# Redesigning a nanobody against L-ectoine synthase, candidate by candidate

Our target was L-ectoine synthase from Gammaproteobacteria, an enzyme that helps bacteria make ectoine, a small molecule that protects them from salt stress.

Target sequence: MTLLLLSAAISAAPINLEQMVAPSDLDNIKVVPLTSNQDASQFLIYVKKSVPLHIHKEHSEMVYIVDGEGQMQLGDKTFTIKKGDFVKIDENTPHGVKVTSSQPLKVLSTQTPEYFGKDKHRVDNHE

The binder was a nanobody, a single antibody domain of 116 residues, numbered here straight along the chain.

Starting design: EVQLVESGGGLVQAGGSLRLSCAASGSIIKDNSVGWYRQAPGKQRVVVASIIAGVLIKYSNSVKGRFTISRDNAKNTVYLQMNSLKPEDTAVYYCWLQTLEVDDYWGQGTQVTVSS

The predicted pose of the binder on its target:
């Protein structure tokens, strides 16, 4: 890992994602922004229960499972995701997860290009 | 029920300033994504500024350096300070809130008109 090239404006020291801990009062989802620029936005996401089925219309997403386990739907497929797994989620591809581990699912999420907040679109529930 | 109520729009001369407010009820804005979108006549609604997941602030390129999004969590209110206004900023401005479970809510919109 080329950490020296990533020493940046917020912190000179590396961030060990495996050692980061979910909030003790986690209800379901907590999003921790890591970096964001014109090329990509990166978040550490904790999920205790589930993420509803949704799509991104203008972003590709890449996820790396840092800890925990769950059942993921990706398009028409459903499979287990667990620590060490990498998943690419193309634009307009329905995806969601149900957590199956006792500890929260911990995910490094990368959105490309830069994320401005409104490119999650629910597909399985309409209110 | 979540409700978003915008205020502060109006008519202003080019180069002037306005401050928009969005009071939220029925949902706490602290950890959610909130922001401002605008829709000019005949155009699609587009992002102006947002606070993603309660912490990450983003601006569209057309407003960087002129507009500032902020919030007051105690009042459950989001603000947009708009300085150095241009005729191109004329639009209906909408407050937006998205929960972490991807539930979307919109305000009714407030008109901003910038005369040359």
């Amino acid at each position: 890992m080329t950490l020296l090239l990533l020493s940046a404006a917020i912190s000179a020291a590396p961030i060990n994602l495996e050692q980061m801990v979910a909030p003790s009062d986690l209800d379901n989802i907590k999003v921790v922004p890591l970096t964001s620029n014109q090329d990509a936005s990166q978040f550490l996401i904790y999920v205790k229960k589930s993420v509803p089925l949704h799509i991104h219309k203008e972003h590709s997403e890449m996820v790396y499972i840092v800890d925990g386990e769950g059942q993921m739907q990706l398009g028409d497929k459903t499979f287990t995701i667990k620590k060490g797994d990498f998943v690419k989620i193309d634009e307009n591809t329905p995806h969601g997860v149900k957590v199956t581990s006792s500890q929260p699912l911990k995910v490094l999420s990368t959105q490309t290009p830069e994320y401005f907040g409104k490119d999650k679109h629910r597909v399985d529930n309409h209110e | 029920e979540v409700q978003l109520v915008e205020s502060g729009g109006g008519l202003v001369q080019a180069g002037g300033s306005l401050r928009l407010s969005c009071a939220a009820s029925g949902s706490i804005i602290k950890d959610n994504s909130v922001g401002w979108y605008r829709q000019a006549p005949g155009k699609q609604r587009v992002v102006v500024a947002s606070i993603i997941a309660g912490v990450l602030i983003k601006y569209s390129n057309s407003v960087k350096g002129r507009f500032t999004i902020s919030r007051d969590n105690a009042k459950n209110t989001v603000y947009l300070q708009m300085n150095s206004l241009k005729p191109e900023d004329t639009a209906v401005y909408y407050c937006w809130l998205q929960t972490l479970e991807v539930d979307d809510y919109w305000g009714q919109g407030t008109q901003v008109t910038v005369s040359s």

Every structure and every effect on binding in this talk was computed by a structure prediction model, so these are reasonable guesses, not measurements. Whether any of these designs really binds is unknown.

In the modelled starting pose, the second binding loop (CDR2) lay over target strands. Binder L56 sat against target P33, S36 and F43, A53 touched V31, and V55 touched P33. Next to them, K58 paired its positive charge with target E114 and hydrogen-bonded to S36, while S50 hydrogen-bonded to the backbone of F116 and I52 covered Y115, F116 and G117.

The third loop (CDR3) met a target stretch rich in positive charge. Binder D104 formed a salt bridge with K118, and D103 formed one with R122. W96 lay on G117 and K118, Q98 hydrogen-bonded to the backbone of K120, L100 touched I29, E101 reached N28, and V102 rested on K120 and R122. Framework residues Y37, V47 and W106 filled in around K118 and F116.

That was our first baseline. Each candidate was compared with the best design so far.

## 1. A53F/W96H/D104W

The affinity conferred by A53F/W96H/D104W was predicted to trail that of the baseline by a wide margin, so the baseline stayed. In the baseline, A53 touched target V31, W96 covered G117 and K118, and D104 held K118 through a salt bridge. The model gave no reliable placement for the three replacements. Tryptophan at 104 has no charge to offer K118, which may have hurt, but the swaps came together and the blame can't be divided.

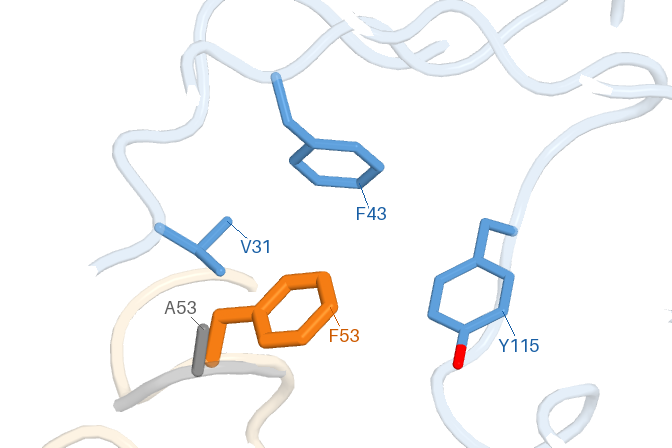
Close-up of A53F, with the old side chain in gray, the new one in orange and target residues V31, F43 and Y115 in blue. Only one of the repeated predictions is pictured each time, with dashes for its possible hydrogen bonds; the discussion ignores those that don't recur across predictions.

## 2. E101Y

Flagging E101Y: probably looser than the baseline, according to the model, and not carried forward. E101, in CDR3, hydrogen-bonded to target N28, while its backbone hydrogen-bonded to R122. Y101 kept the backbone bond but only lay against N28. Our inference is that tyrosine's bulk didn't repay the lost polar contact.

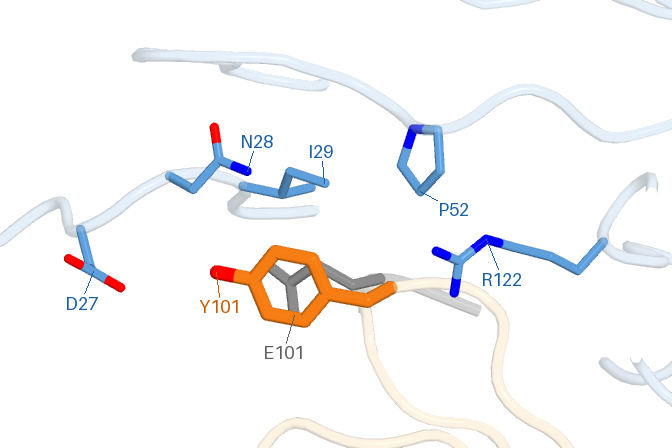
Close-up of E101Y with target residues D27, N28, I29, P52 and R122.

## 3. L56V

Once L56V was introduced, the interaction between binder and target was predicted to weaken, and L56 was kept. This CDR2 leucine touched P33, S36 and F43 on the target; V56 held on to P33 alone. Binder E101 picked up a contact with P52, evidently not enough to compensate. Valine is the smaller side chain, and it probably left part of that greasy patch uncovered.

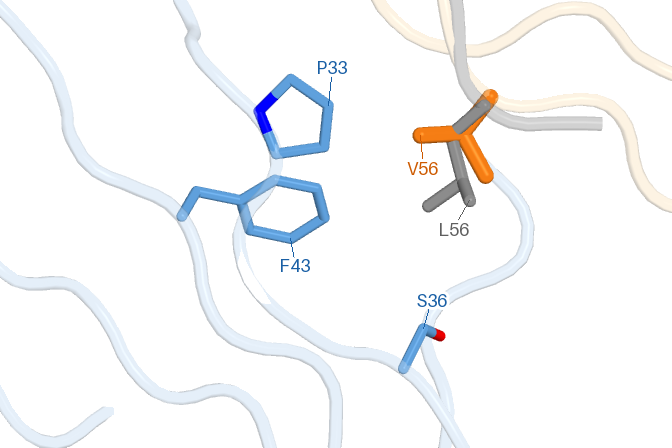
Close-up of L56V with target residues P33, S36 and F43.

## 4. K58M

The affinity conferred by K58M was predicted to trail that of the baseline, which therefore stood. K58 sits at the end of CDR2, where it hydrogen-bonded to target S36, formed a salt bridge with E114 and lay along E114 and F116. M58 still lay along those last two, and binder I52 gained a contact with F43, but the hydrogen bond and salt bridge were gone. Methionine carries no charge, so E114 probably lost its partner.

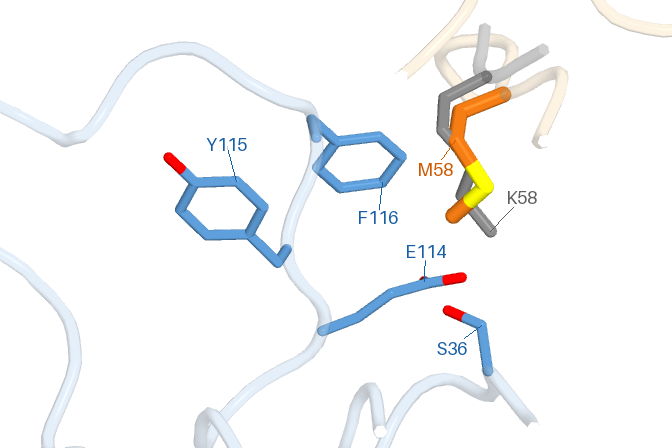
Close-up of K58M with target residues S36, E114, Y115 and F116.

## 5. K58R

Flagging K58R: probably looser than the baseline, again only as modelled, and the lysine remained. On paper this is a surprise. R58 kept the salt bridge with target E114 and the hydrogen bond to S36, and even added one to the backbone of S36. The only recorded loss was the contact between binder L56 and S36. The contacts don't really explain the result; arginine's larger head group may have been harder to accommodate.

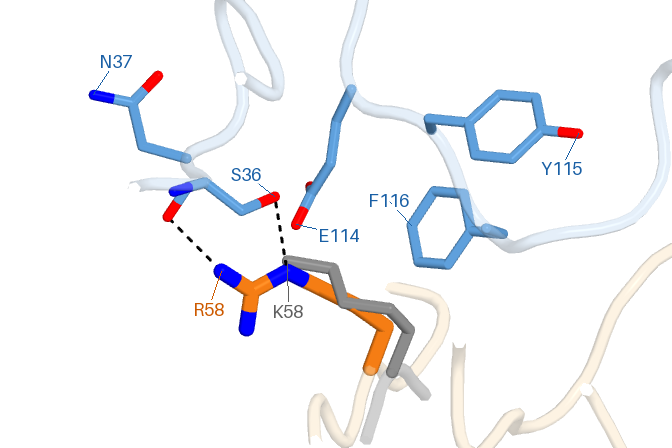
Close-up of K58R with target residues S36, N37, E114, Y115 and F116.

## 6. V102P

Once V102P was introduced, the interaction between binder and target was expected to weaken, and the baseline was unchanged. V102, in CDR3, rested on target K120 and R122. P102 kept K120 but traded R122 for H54. Next door, E101 lost its backbone hydrogen bond to R122 and gained only a contact with P52. That lost bond is the likeliest cost.

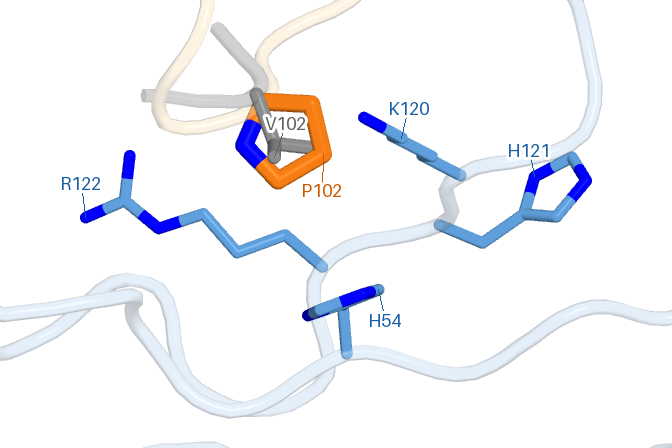
Close-up of V102P with target residues H54, K120, H121 and R122.

## 7. L100Y

The affinity conferred by L100Y was predicted to roughly equal that of the baseline, so we kept the leucine. L100 touched only I29 on the target, whereas Y100 spread over I29, K30 and V31. Binder I52 also gained F43, and A53 gained P33. More contacts, then, but no predicted benefit, and nothing in the contacts says why.

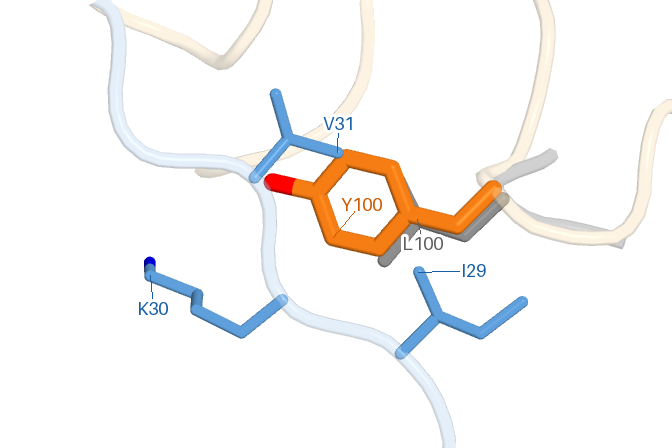
Close-up of L100Y with target residues I29, K30 and V31.

## 8. L56G/E101L/D103E

Flagging L56G/E101L/D103E: probably far looser than the baseline, by the model's reckoning, and set aside. The baseline had L56 on target P33, S36 and F43, E101 bonded to N28 and R122, and D103 in a salt bridge with R122. None of the new residues could be placed with confidence. Glycine has no side chain to cover the greasy patch, and leucine can't offer N28 a polar partner. Either could have contributed; the trio doesn't tell us which.

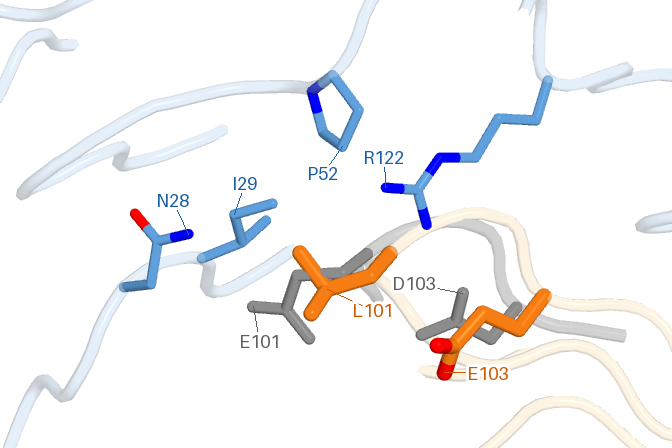
Close-up of E101L and D103E with target residues N28, I29, P52 and R122.

## 9. L56S/Q98M/L100D

Once L56S/Q98M/L100D was introduced, the interaction between binder and target was predicted to strengthen, and this became the new baseline. S56 kept only P33 of the leucine's three target contacts. M98 gave up the hydrogen bond to the backbone of K120 and lay against K118 and K120 instead. D100 touched I29 and V31 and hydrogen-bonded to the backbone of V31. Elsewhere, binder A53 gained P33, E101 gained I29, and I52 lost Y115. The new CDR3 contacts may have outweighed the loss at 56, but three swaps at once can't assign credit.

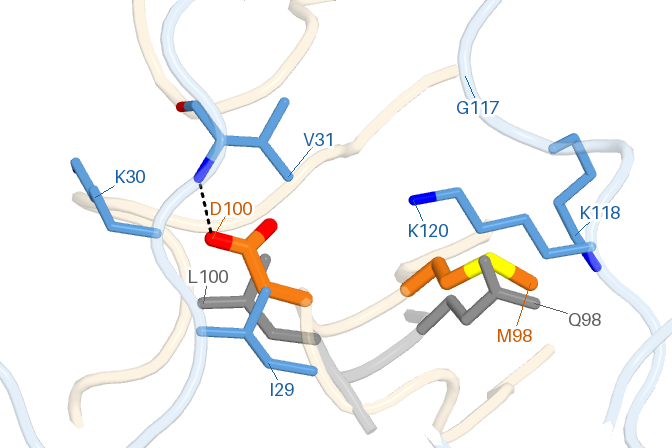
Close-up of Q98M and L100D with target residues I29, K30, V31, G117, K118 and K120.

## 10. K58S/D100N/D103W

The affinity conferred by K58S/D100N/D103W was predicted to trail that of the baseline badly, so nothing changed. Three charged binder residues went at once: K58, partner of target E114; D100, bonded to the backbone of V31; and D103, partner of R122. The model was unsure where their neutral replacements sat. Lost charge pairing is a reasonable suspect, with no way to say which position mattered most.

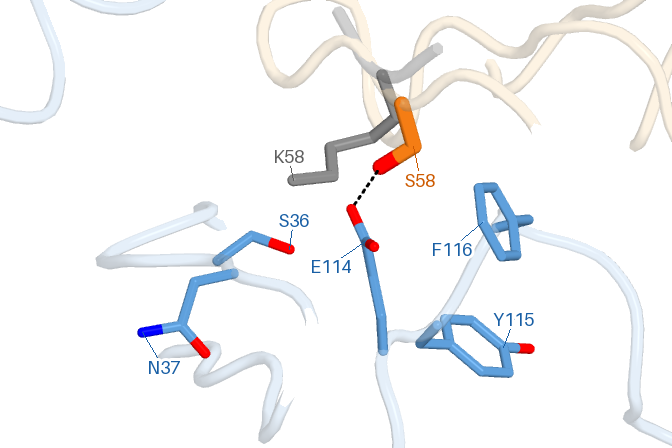
Close-up of K58S with target residues S36, N37, E114, Y115 and F116.

## 11. M98Q

Flagging M98Q: probably much looser than the baseline, in the model's view, and M98 stayed. This single swap put back the starting residue. Q98 regained its hydrogen bond to the backbone of target K120 and still touched K120's side, but lost K118; binder I52 recovered Y115. Methionine, being less polar, probably suits the carbon-rich stretches of those lysines better. It also suggests that M98 mattered to the earlier gain.

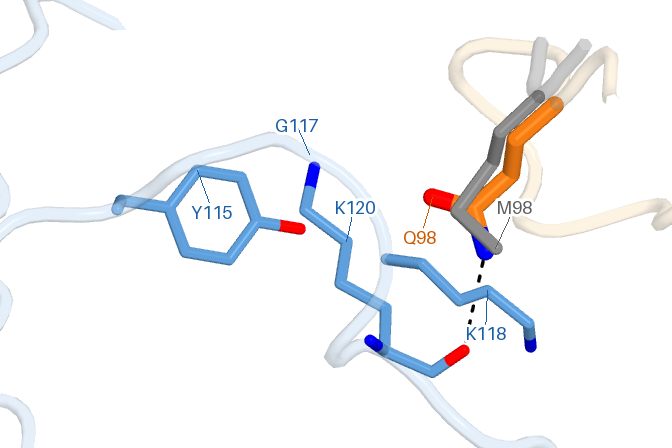
Close-up of M98Q with target residues Y115, G117, K118 and K120.

## 12. S33L

Once S33L was introduced, the interaction between binder and target was predicted to weaken sharply, and the serine was retained. S33, in the first binding loop (CDR1), only grazed target G117. The pose with L33 wasn't trustworthy, so there are no new contacts to read. Leucine is bulkier and can't hydrogen-bond through its side chain, a probable handicap beside exposed backbone.

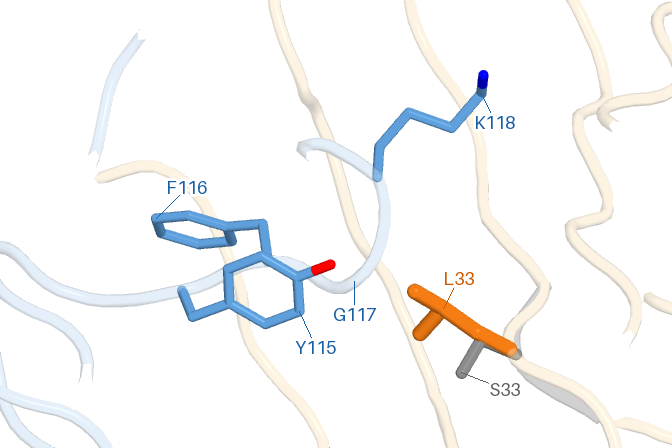
Close-up of S33L, laid onto the earlier design's pose, with target residues Y115, F116, G117 and K118.

## 13. M98Y

The affinity conferred by M98Y was predicted to trail that of the baseline by a large margin, leaving M98 in place. M98 lay against target K118 and K120. For Y98 the model offered no dependable position. Tyrosine is bulkier and more rigid than methionine, so it may simply not have fitted between the lysines and the rest of CDR3.

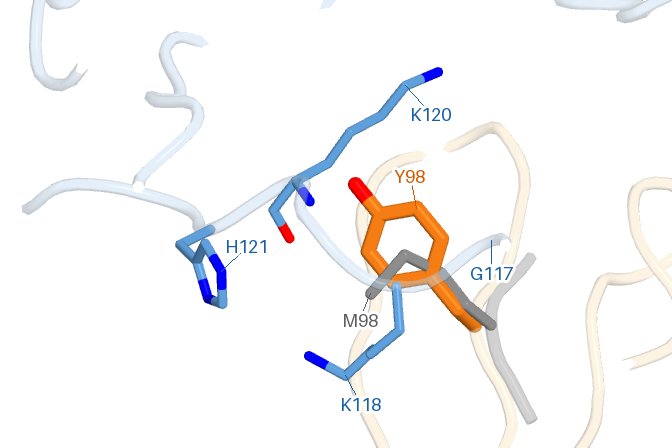
Close-up of M98Y with target residues G117, K118, K120 and H121.

## 14. S33N

Flagging S33N: probably tighter than the baseline, as computed, and carried forward as the new one. Where S33 had only grazed target G117, N33 lay against it and hydrogen-bonded to its backbone. Binder V102 also gained H54 and H121. There were losses: D100 gave up V31, including the backbone hydrogen bond, and E101 gave up I29. Asparagine's polar side chain probably supplied what G117's backbone lacked.

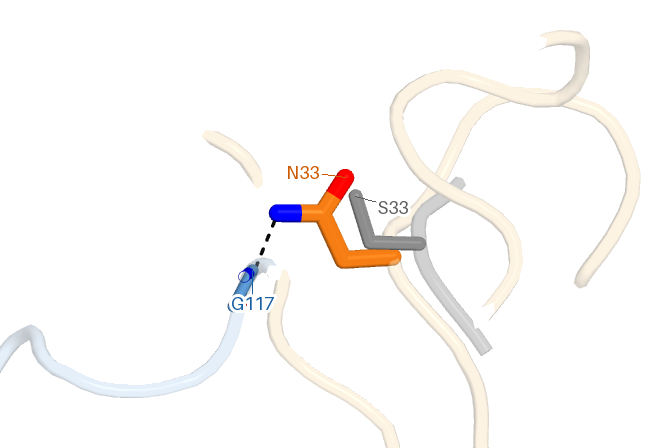
Close-up of S33N with target residue G117.

## 15. S50F/K58H/E101R

Once S50F/K58H/E101R was introduced, the interaction between binder and target was predicted to weaken greatly, and the baseline held. S50 had hydrogen-bonded to the backbone of target F116, K58 had paired with E114 and S36, and E101 had bonded to N28 and R122. The replacements had no settled pose. Phenylalanine can't make the serine's hydrogen bond, and R101 would bring positive charge towards R122. Both are plausible problems, but neither was tested alone.

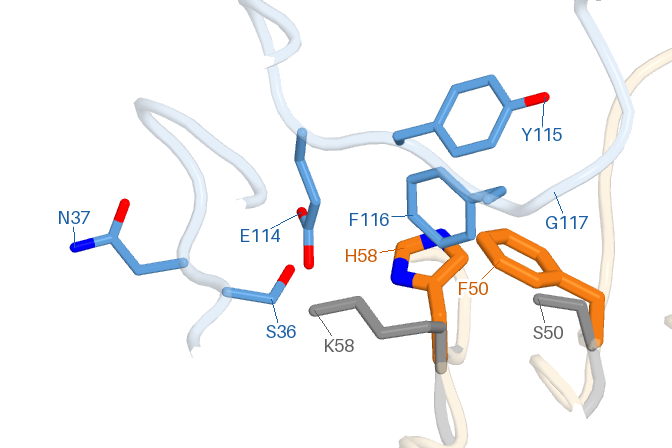
Close-up of S50F and K58H, laid onto the earlier design's pose, with target residues S36, N37, E114, Y115, F116 and G117.

## 16. S56L

The affinity conferred by S56L was predicted to exceed that of the baseline, and the swap was kept. It returned position 56 to its starting residue. S56 had touched only target P33; L56 covered P33, S36 and F43 again, and binder K58 gained a contact with S36. The larger, greasy side chain probably suits this patch, just as L56V had suggested.

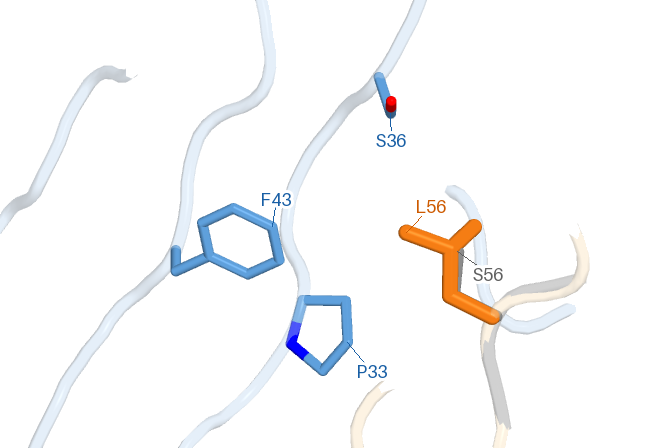
Close-up of S56L with target residues P33, S36 and F43.

## 17. N33T/I52F/K58E

Flagging N33T/I52F/K58E: probably far looser than the baseline, on the model's evidence, and dropped. N33 had bonded to the backbone of target G117, I52 had covered F43, F116 and G117, and K58 had paired with E114. No replacement was placed reliably. E58 would set negative charge against negative E114, a likely source of trouble, though the other two swaps may share the blame.

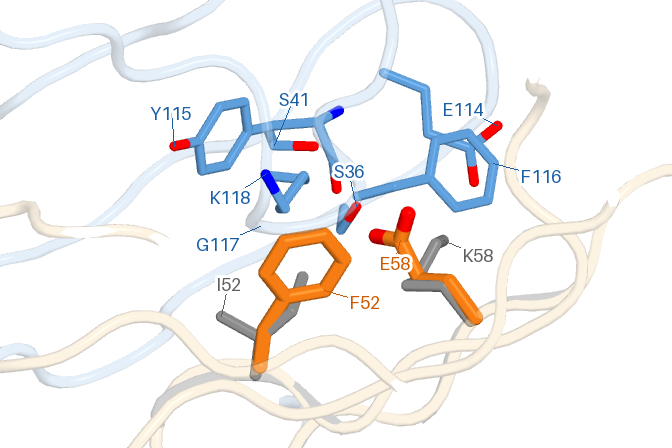
Close-up of I52F and K58E, laid onto the earlier design's pose, with target residues S36, S41, E114, Y115, F116, G117 and K118.

## 18. N33Q

Once N33Q was introduced, the interaction between binder and target was predicted to weaken severely, so N33 stayed. Q33 left G117 altogether. It touched and hydrogen-bonded to target Y115, and bonded to the backbone of K118, while binder I52 gained Y115. Glutamine has the same polar group on a longer side chain, and that extra length probably carried it past G117.

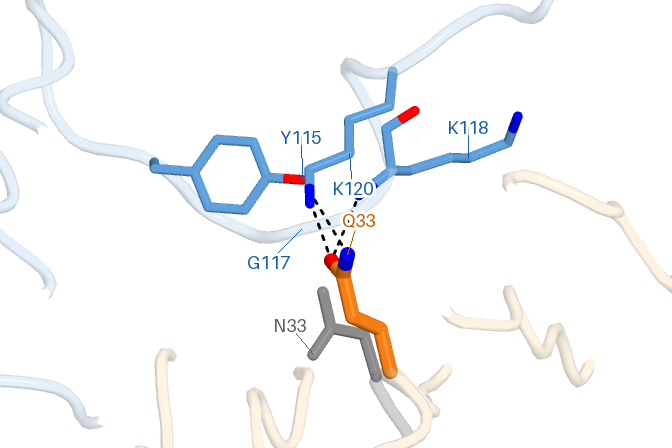
Close-up of N33Q with target residues Y115, G117, K118 and K120.

## Where the design ended up

The overall best was the baseline set by S56L. It differs from the starting design by S33N, Q98M and L100D, with L56 back in place. It was predicted to bind far better than the start, with a confidently modelled interface.

Final design: EVQLVESGGGLVQAGGSLRLSCAASGSIIKDNNVGWYRQAPGKQRVVVASIIAGVLIKYSNSVKGRFTISRDNAKNTVYLQMNSLKPEDTAVYYCWLMTDEVDDYWGQGTQVTVSS

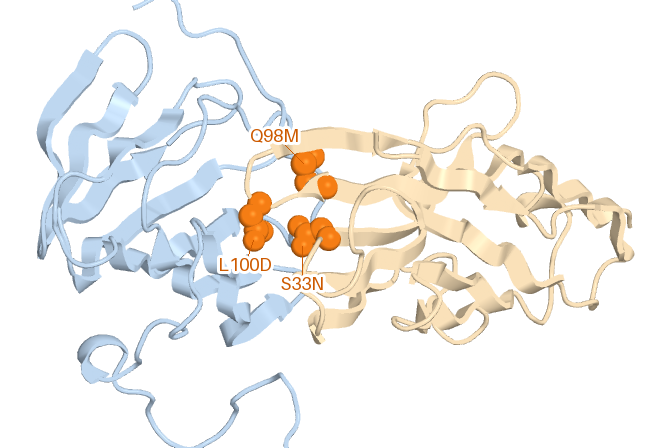
The whole final complex, with the target in pale blue, the binder in pale orange and the side chains that differ from the start as orange spheres.

## What this target wants from a binder

The predictions favor a greasy side chain of leucine's size at position 56, over target P33, S36 and F43. Valine and serine both fell short in single-swap comparisons; glycine failed only in company.

At position 58, they favor lysine, facing E114 and S36. Methionine lost the charge, yet arginine kept it and still did worse, so charge alone isn't enough. Serine, histidine and glutamate appeared only in groups that did badly.

At position 33, asparagine was favored beside the backbone of G117. Serine was weaker, and leucine and glutamine much weaker, so both polarity and length seem to count.

At position 98, methionine was favored against K118 and K120, with glutamine and tyrosine far behind. Both comparisons were made with D100 already present. Aspartate at 100 is less certain: it arrived with other swaps and was never isolated, while leucine and tyrosine there looked equivalent in the starting design.

Glutamate at 101 and valine at 102 each beat the one single swap tried, tyrosine and proline respectively. The predictions favor keeping E101's bond to N28 and the backbone bond to R122.

The remaining advice is tentative, because those positions changed only in groups. It seems prudent to keep D103 and D104 facing R122 and K118, S50 on the backbone of F116, and A53, I52 and W96 as they are. Above all, avoid giving up several of these contacts at once: every candidate that did so with no new contacts the model could place was predicted to be far worse.